The surface in question belongs to a DUF6471 domain-containing protein from Thiomonas. It consists of an exposed strand and the neighbouring helices, and an 86-residue minibinder covers it by laying its own first strand alongside the target's and resting its first and fourth helices nearby. Every structure and binding outcome here is computed, not measured.

Target sequence: MLRNERNPGSADGRQAIDWEREARRIIKSLMVRHDCSAKRLSLLLELQGIEIESRALSNRINRGTFSFAFFLQIARCLNVDKVDVRAISRQ

Starting binder: GVKIKRYVFEVEDAFKVHEVLKKIASGEKLSSEDKSILESFVVNFAKQMGLNSPEDYARLLRKLISLVKKEGVKNTFLKFISESLQ

A model of the two together, with the target as the first chain:
Amino acid sequence: MLRNERNPGSADGRQAIDWEREARRIIKSLMVRHDCSAKRLSLLLELQGIEIESRALSNRINRGTFSFAFFLQIARCLNVDKVDVRAISRQ
Amino acid sequence: GVKIKRYVFEVEDAFKVHEVLKKIASGEKLSSEDKSILESFVVNFAKQMGLNSPEDYARLLRKLISLVKKEGVKNTFLKFISESLQ
Repeated sequence: MLRNERNPGSADGRQAIDWEREARRIIKSLMVRHDCSAKRLSLLLELQGIEIESRALSNRINRGTFSFAFFLQIARCLNVDKVDVRAISRQ
Repeated sequence: GVKIKRYVFEVEDAFKVHEVLKKIASGEKLSSEDKSILESFVVNFAKQMGLNSPEDYARLLRKLISLVKKEGVKNTFLKFISESLQ
């Protein structure tokens, strides 16, 4: 007999949002360090064959709703060799 | 309590790992180079987390593969990093 009154699906949703928040933080920090606007970043992505309008890009970054592959593409456009990610463990 | 560790990865290595994870999710056969890429990632991640035994490497590799087969590739790299410390 199982009495499970909690929804474990919320934990999975929180995990995705937590990574999106961290990825957003990293990308915004890199853009500041490289003095790179969303407009300039969209042009750099276009050179890599990724078409995205600058306003759509800015919205996607601000929401943090991009895939890991897209995160890596942005990092490459900014000539970032290494990424330092906070791995968070709750106890 | 919240424990924070830092994991550092090279962007081009992460691209390579991501491509291997895509093959695992699709059921495509892995080359010897693909296996080496995956093993190197797991060993490097484990060492940065303070894990240094072959048993740890094998456990983490199985966990990564299982996660990819269960959930696909979209954010599996990120989930693996987060969940392997739990």

Each candidate mutates the baseline, meaning the best binder so far.

The first candidate is V8I, in the binder's strand, where valine lies against target K82 and D84. With V8I in place, the binder is predicted to match the baseline. Isoleucine meets the same residues, so its extra carbon seems to add little.

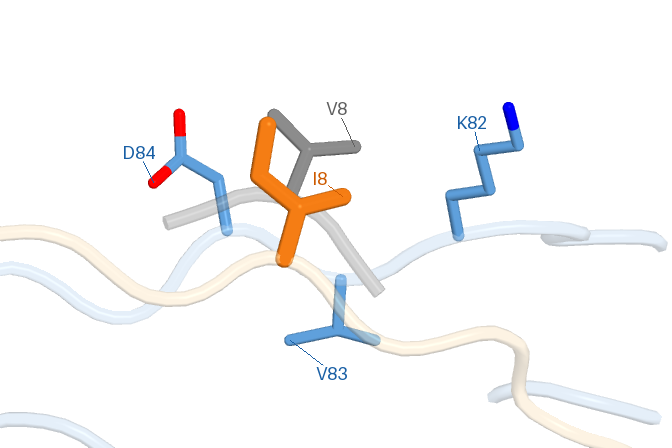
V8I beside target K82, V83 and D84, with the old side chain gray, the new one orange and the target blue. These views use one predicted model apiece and draw its polar contacts as dashes; only those that persist from model to model count as bonds in the text.

Next come V2K, K74W and Q86K. The original residues only graze the target: V2 and Q86 around target I88 and S89, K74 at target S67 and F68. I'd call the set neutral for predicted binding. Tryptophan spreads over target E5, R6, N7, F66 and S67 and adds backbone hydrogen bonds, yet that wider footprint brings no net gain.

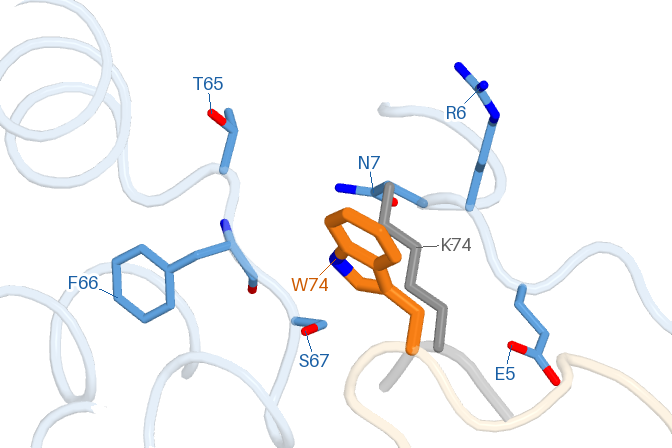
K74W with target E5, R6, N7, T65, F66 and S67.

E10S shortens a binder glutamate that rests on target K82. If the binder undergoes E10S, the complex is expected to form about as readily. Serine hardly reaches the target, suggesting that this contact matters little.

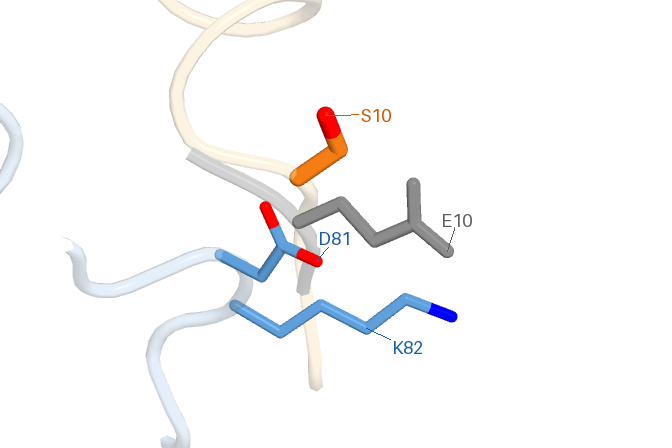
E10S near target D81 and K82.

E10D, V11I and L85M arrive together. Binder E10 touches target K82, V11 nestles against target A75, V80 and D81, and L85 lies on target A87 and S89. The binder bearing all three should stick about as well as the baseline, by prediction. Isoleucine also reaches target L72 and V83, while methionine settles along target V85 to A87. Each swap preserves its chemistry, which probably explains the tolerance.

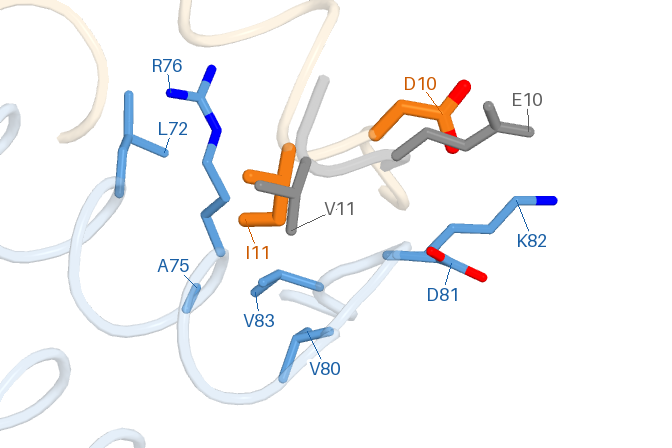
V11I and E10D with target L72, A75, R76 and V80 to V83.

Now take K5Y, N75M and L78D. Binder K5 pairs its backbone with target A87, N75 brushes the area around target W19, and L78 sits on target W19 and F68. Predicted affinity falls below the baseline's. Aspartate hydrogen-bonds to target W19, but loses F68 and puts a negative charge near target E20. That likely outweighs tyrosine's new contacts with target I17 and S89, though the mutations can't be separated.

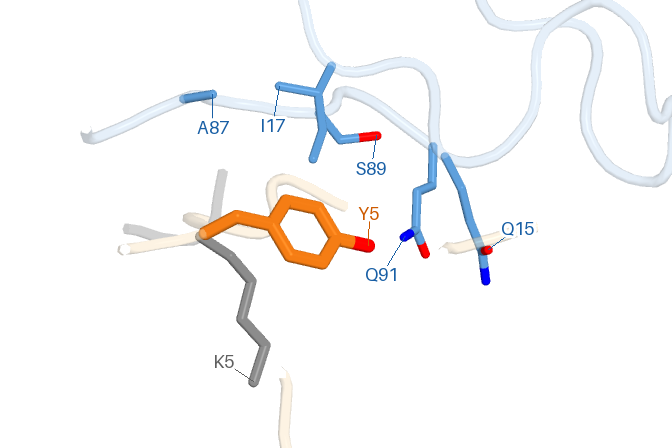
K5Y near target Q15, I17, A87 and S89, with the old binder laid onto the new pose.

S82F replaces a serine in the binder's fourth helix that scarcely meets target Q15 and I88. With S82F in place, the binder outperforms the baseline in prediction. The ring lies against target W19, E22 and V85, apparently covering greasy surface that serine couldn't reach. S82F joins the baseline.

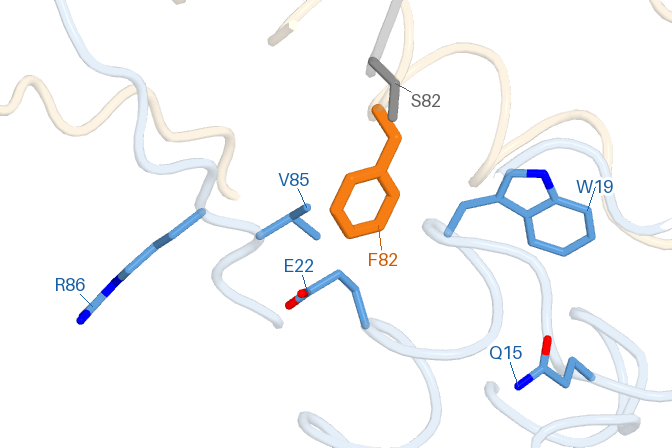
S82F with target Q15, W19, E22, V85 and R86.

L85N alters a binder leucine that now rests on target V85 and A87. I'd call it a predicted loser. Asparagine touches target S89 instead, and binder I81 loses target V85. A polar amide is probably a poor partner for this nonpolar patch.

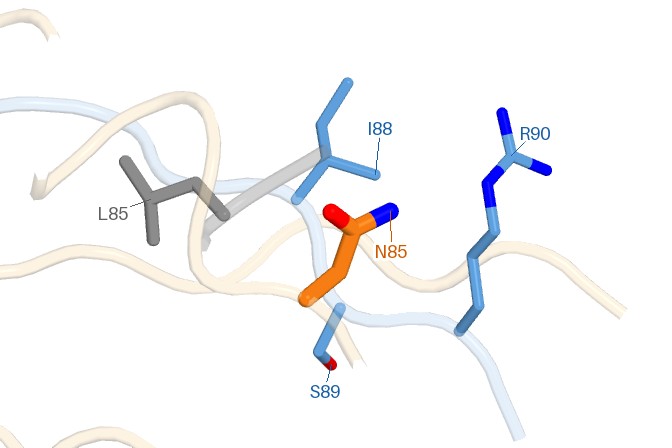
L85N near target I88, S89 and R90, with the old binder laid onto the new pose.

V8A trims the binder valine lying on target K82 and D84. The complex is expected to form as readily as before. Alanine keeps only the K82 contact, so size seems unimportant here.

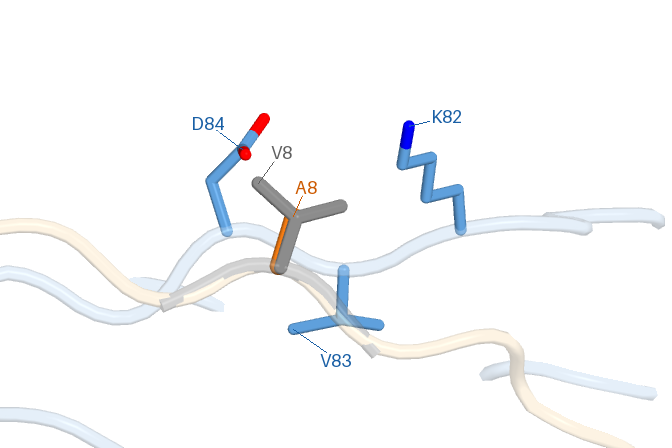
V8A beside target K82, V83 and D84.

Another candidate combines E10Q, A14R and F15I. Binder E10 touches target K82, A14 sits against target F68 and L72, and F15 covers target L72, Q73 and R76. This binder is predicted to stick far worse than the baseline. Arginine loses target F68, and isoleucine loses target Q73. Since position 10 has tolerated change, I suspect the long, charged residue in a snug hydrophobic spot, the missing ring, or both.

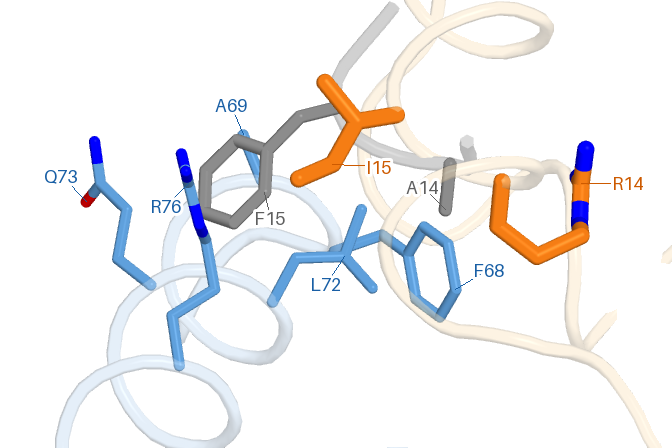
F15I and A14R facing target F68, A69, L72, Q73 and R76.

I4V, R6L and Y7F all fall in the binder's strand. I4 and R6 touch target R86, R6 also forms a salt bridge with target D84, and Y7 pairs its backbone with target V85. Computed affinity decreases. The backbone pairing survives, but leucine can't make the salt bridge. That is a plausible cause, even though it also removes a positive charge near target R86.

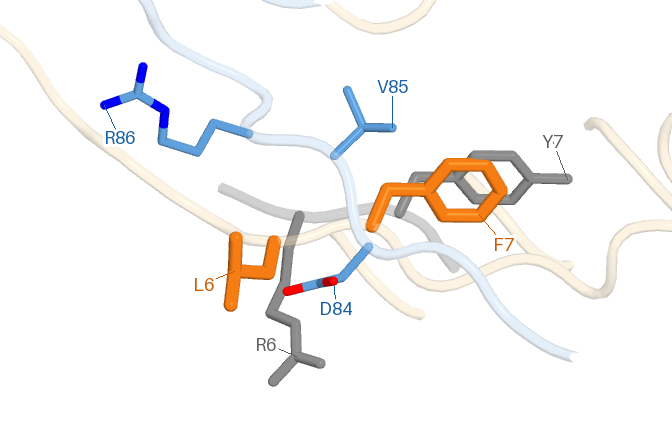
R6L and Y7F opposite target D84, V85 and R86.

L78V shortens the binder leucine on target F68. With it in place, the binder is predicted to underperform the baseline. Valine touches target W19 and F68, but binder N75 and K79 lose W19, and binder K74 loses its backbone hydrogen bond to F68. Perhaps the short, branched side chain seats this helix less well.

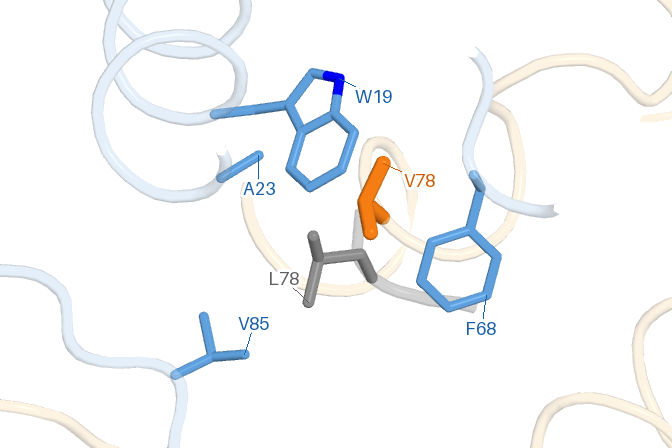
L78V with target W19, A23, F68 and V85.

V11A cuts back the binder valine lodged against target A75, V80 and D81. I'd call it a heavy loser in the predictions. The backbone hydrogen bond to target D81 remains, but the side-chain packing vanishes, and binder F9, F15 and H18 each lose contact with part of the target's helix. Valine appears to anchor this whole region.

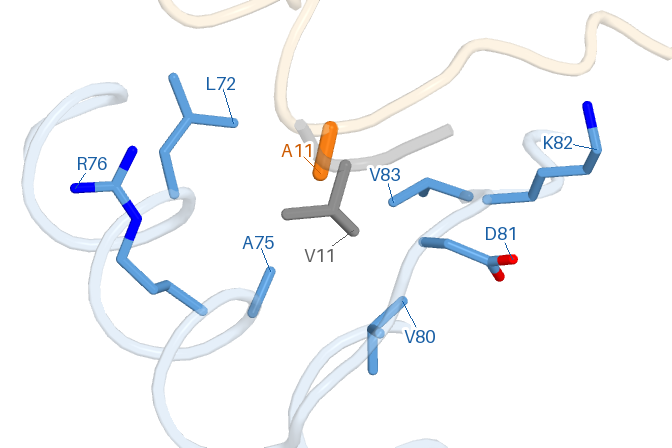
V11A facing target L72, A75, R76 and V80 to V83.

K3R, V11A and F15K follow as a group. Binder K3 pairs with target S89 and touches Q91, V11 fills its niche by target A75 and V80, and F15 covers target L72, Q73 and R76. The complex is expected to form far less readily. V11A could account for that alone. In addition, the new lysine gives up the ring's packing and brings positive charge near target R76, whose salt bridge with binder E12 disappears.

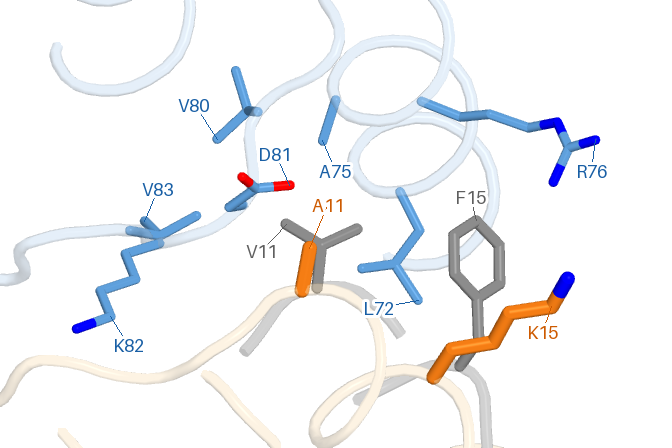
V11A and F15K with target L72, A75, R76 and V80 to V83.

F15W enlarges the binder ring on target L72, Q73 and R76. The binder bearing it is predicted to stick worse than the baseline. Tryptophan keeps those partners and adds target A69, so the contacts don't explain the drop.

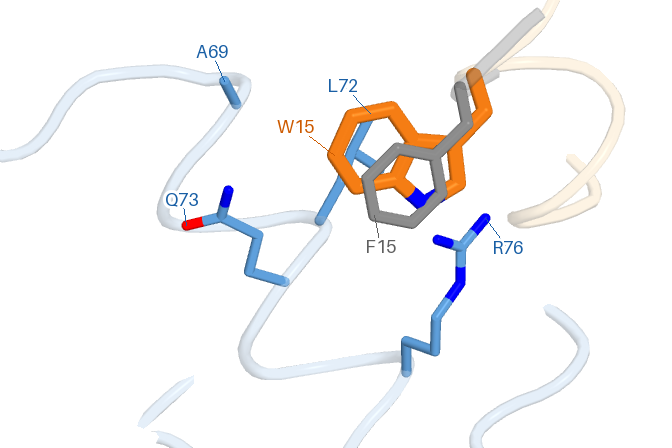
F15W against target A69, L72, Q73 and R76.

Then come I4L, K5F and L85F. Binder I4 touches target R86, K5 pairs with target A87, and L85 rests on target V85 and A87. Modelled affinity is about level with the baseline's. Binder L4 now meets target I88 and F5 lies on target A87, while F85 only skims target S89. Gains along the strand may offset the loss at position 85.

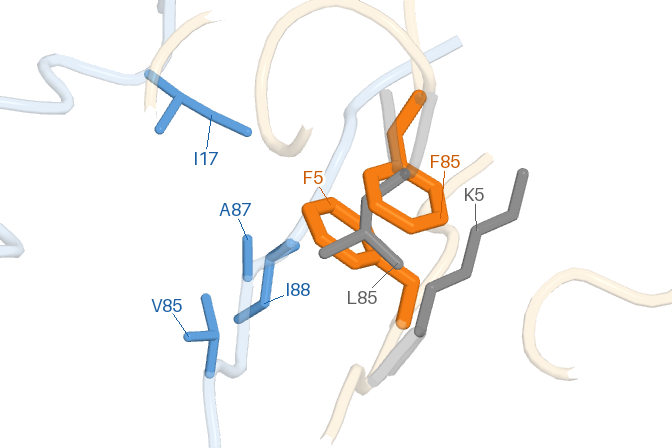
K5F and L85F near target I17, V85, A87 and I88.

E10L, L78Y and L85W replace binder residues that touch, respectively, target K82, F68, and V85 with A87. With these in place, the binder falls short of the baseline in prediction. Tyrosine reaches target W19, A23, F68 and F71, and tryptophan covers target V85 to A87. However, binder N75 loses its hydrogen bond to the backbone of target F68, and binder I81 loses target V85. Crowding or a buried hydroxyl might be responsible.

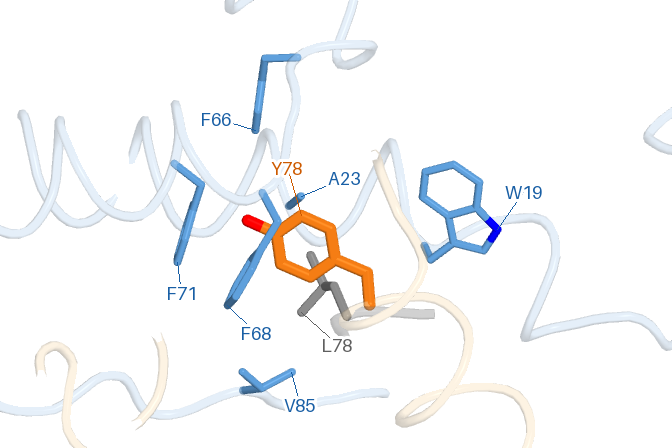
L78Y among target W19, A23, F66, F68, F71 and V85.

Consider V2E, K3S and L78F. Binder V2 grazes target I88 to R90, K3 pairs with target S89 and touches Q91, and L78 sits on target F68. I'd call the trio a predicted winner. Glutamate forms a salt bridge with target R90, and serine keeps the backbone pairing. Phenylalanine nestles among target W19, E22, A23, I26, F68 and V85, with no hydroxyl to bury. Both the charge pair and the fuller packing could help, though neither was tested alone. All three mutations enter the baseline.

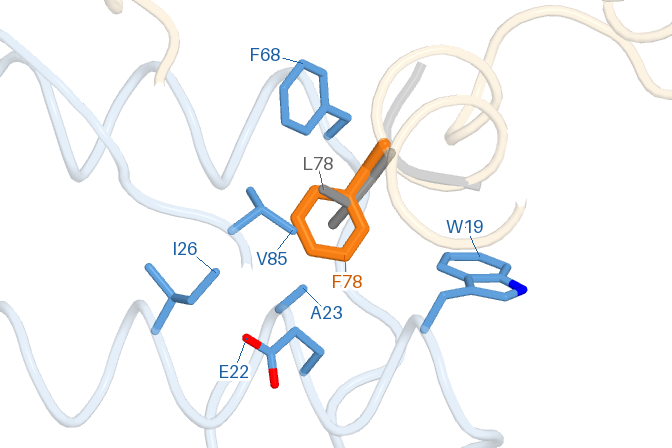
L78F among target W19, E22, A23, I26, F68 and V85.

The best design overall therefore carries V2E, K3S, L78F and S82F. It is predicted to bind better than the starting binder, with a confidently modelled interface.

Final binder: GESIKRYVFEVEDAFKVHEVLKKIASGEKLSSEDKSILESFVVNFAKQMGLNSPEDYARLLRKLISLVKKEGVKNTFFKFIFESLQ

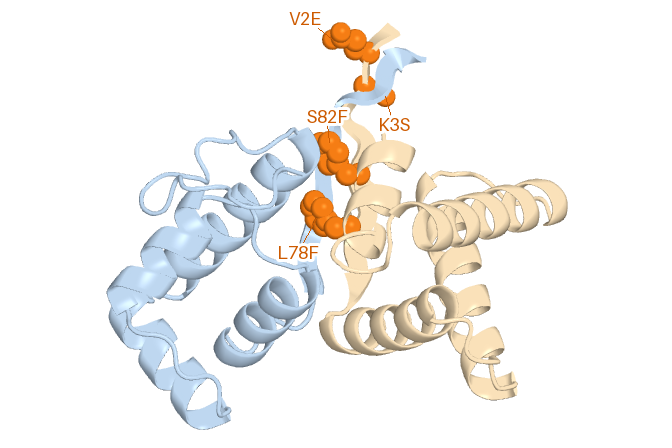
The final complex, with the target pale blue, the binder pale orange and side chains that differ from the start as orange spheres.

The predictions favor a binder whose strand pairs along the target's backbone from V83 to Q91, with hydrophobic anchors nearby. In the first helix, position 11 wants valine or perhaps isoleucine against target A75 and V80, and phenylalanine at 15 does best over target L72. Binder F9 and a small A14 complete that patch. In the fourth helix, phenylalanine at 82 is favored against target W19, as is phenylalanine at 78, on evidence shared with other mutations. Position 85 seems to prefer a nonpolar side chain.

Around the edges, the favored design sets binder E2, R6 and E12 opposite target R90, D84 and R76, while positions 8 and 10 are forgiving. The predictions argue against shrinking positions 11 or 78, placing tryptophan at 15 or asparagine at 85, and, less certainly, putting charges at 14, 15 or 78.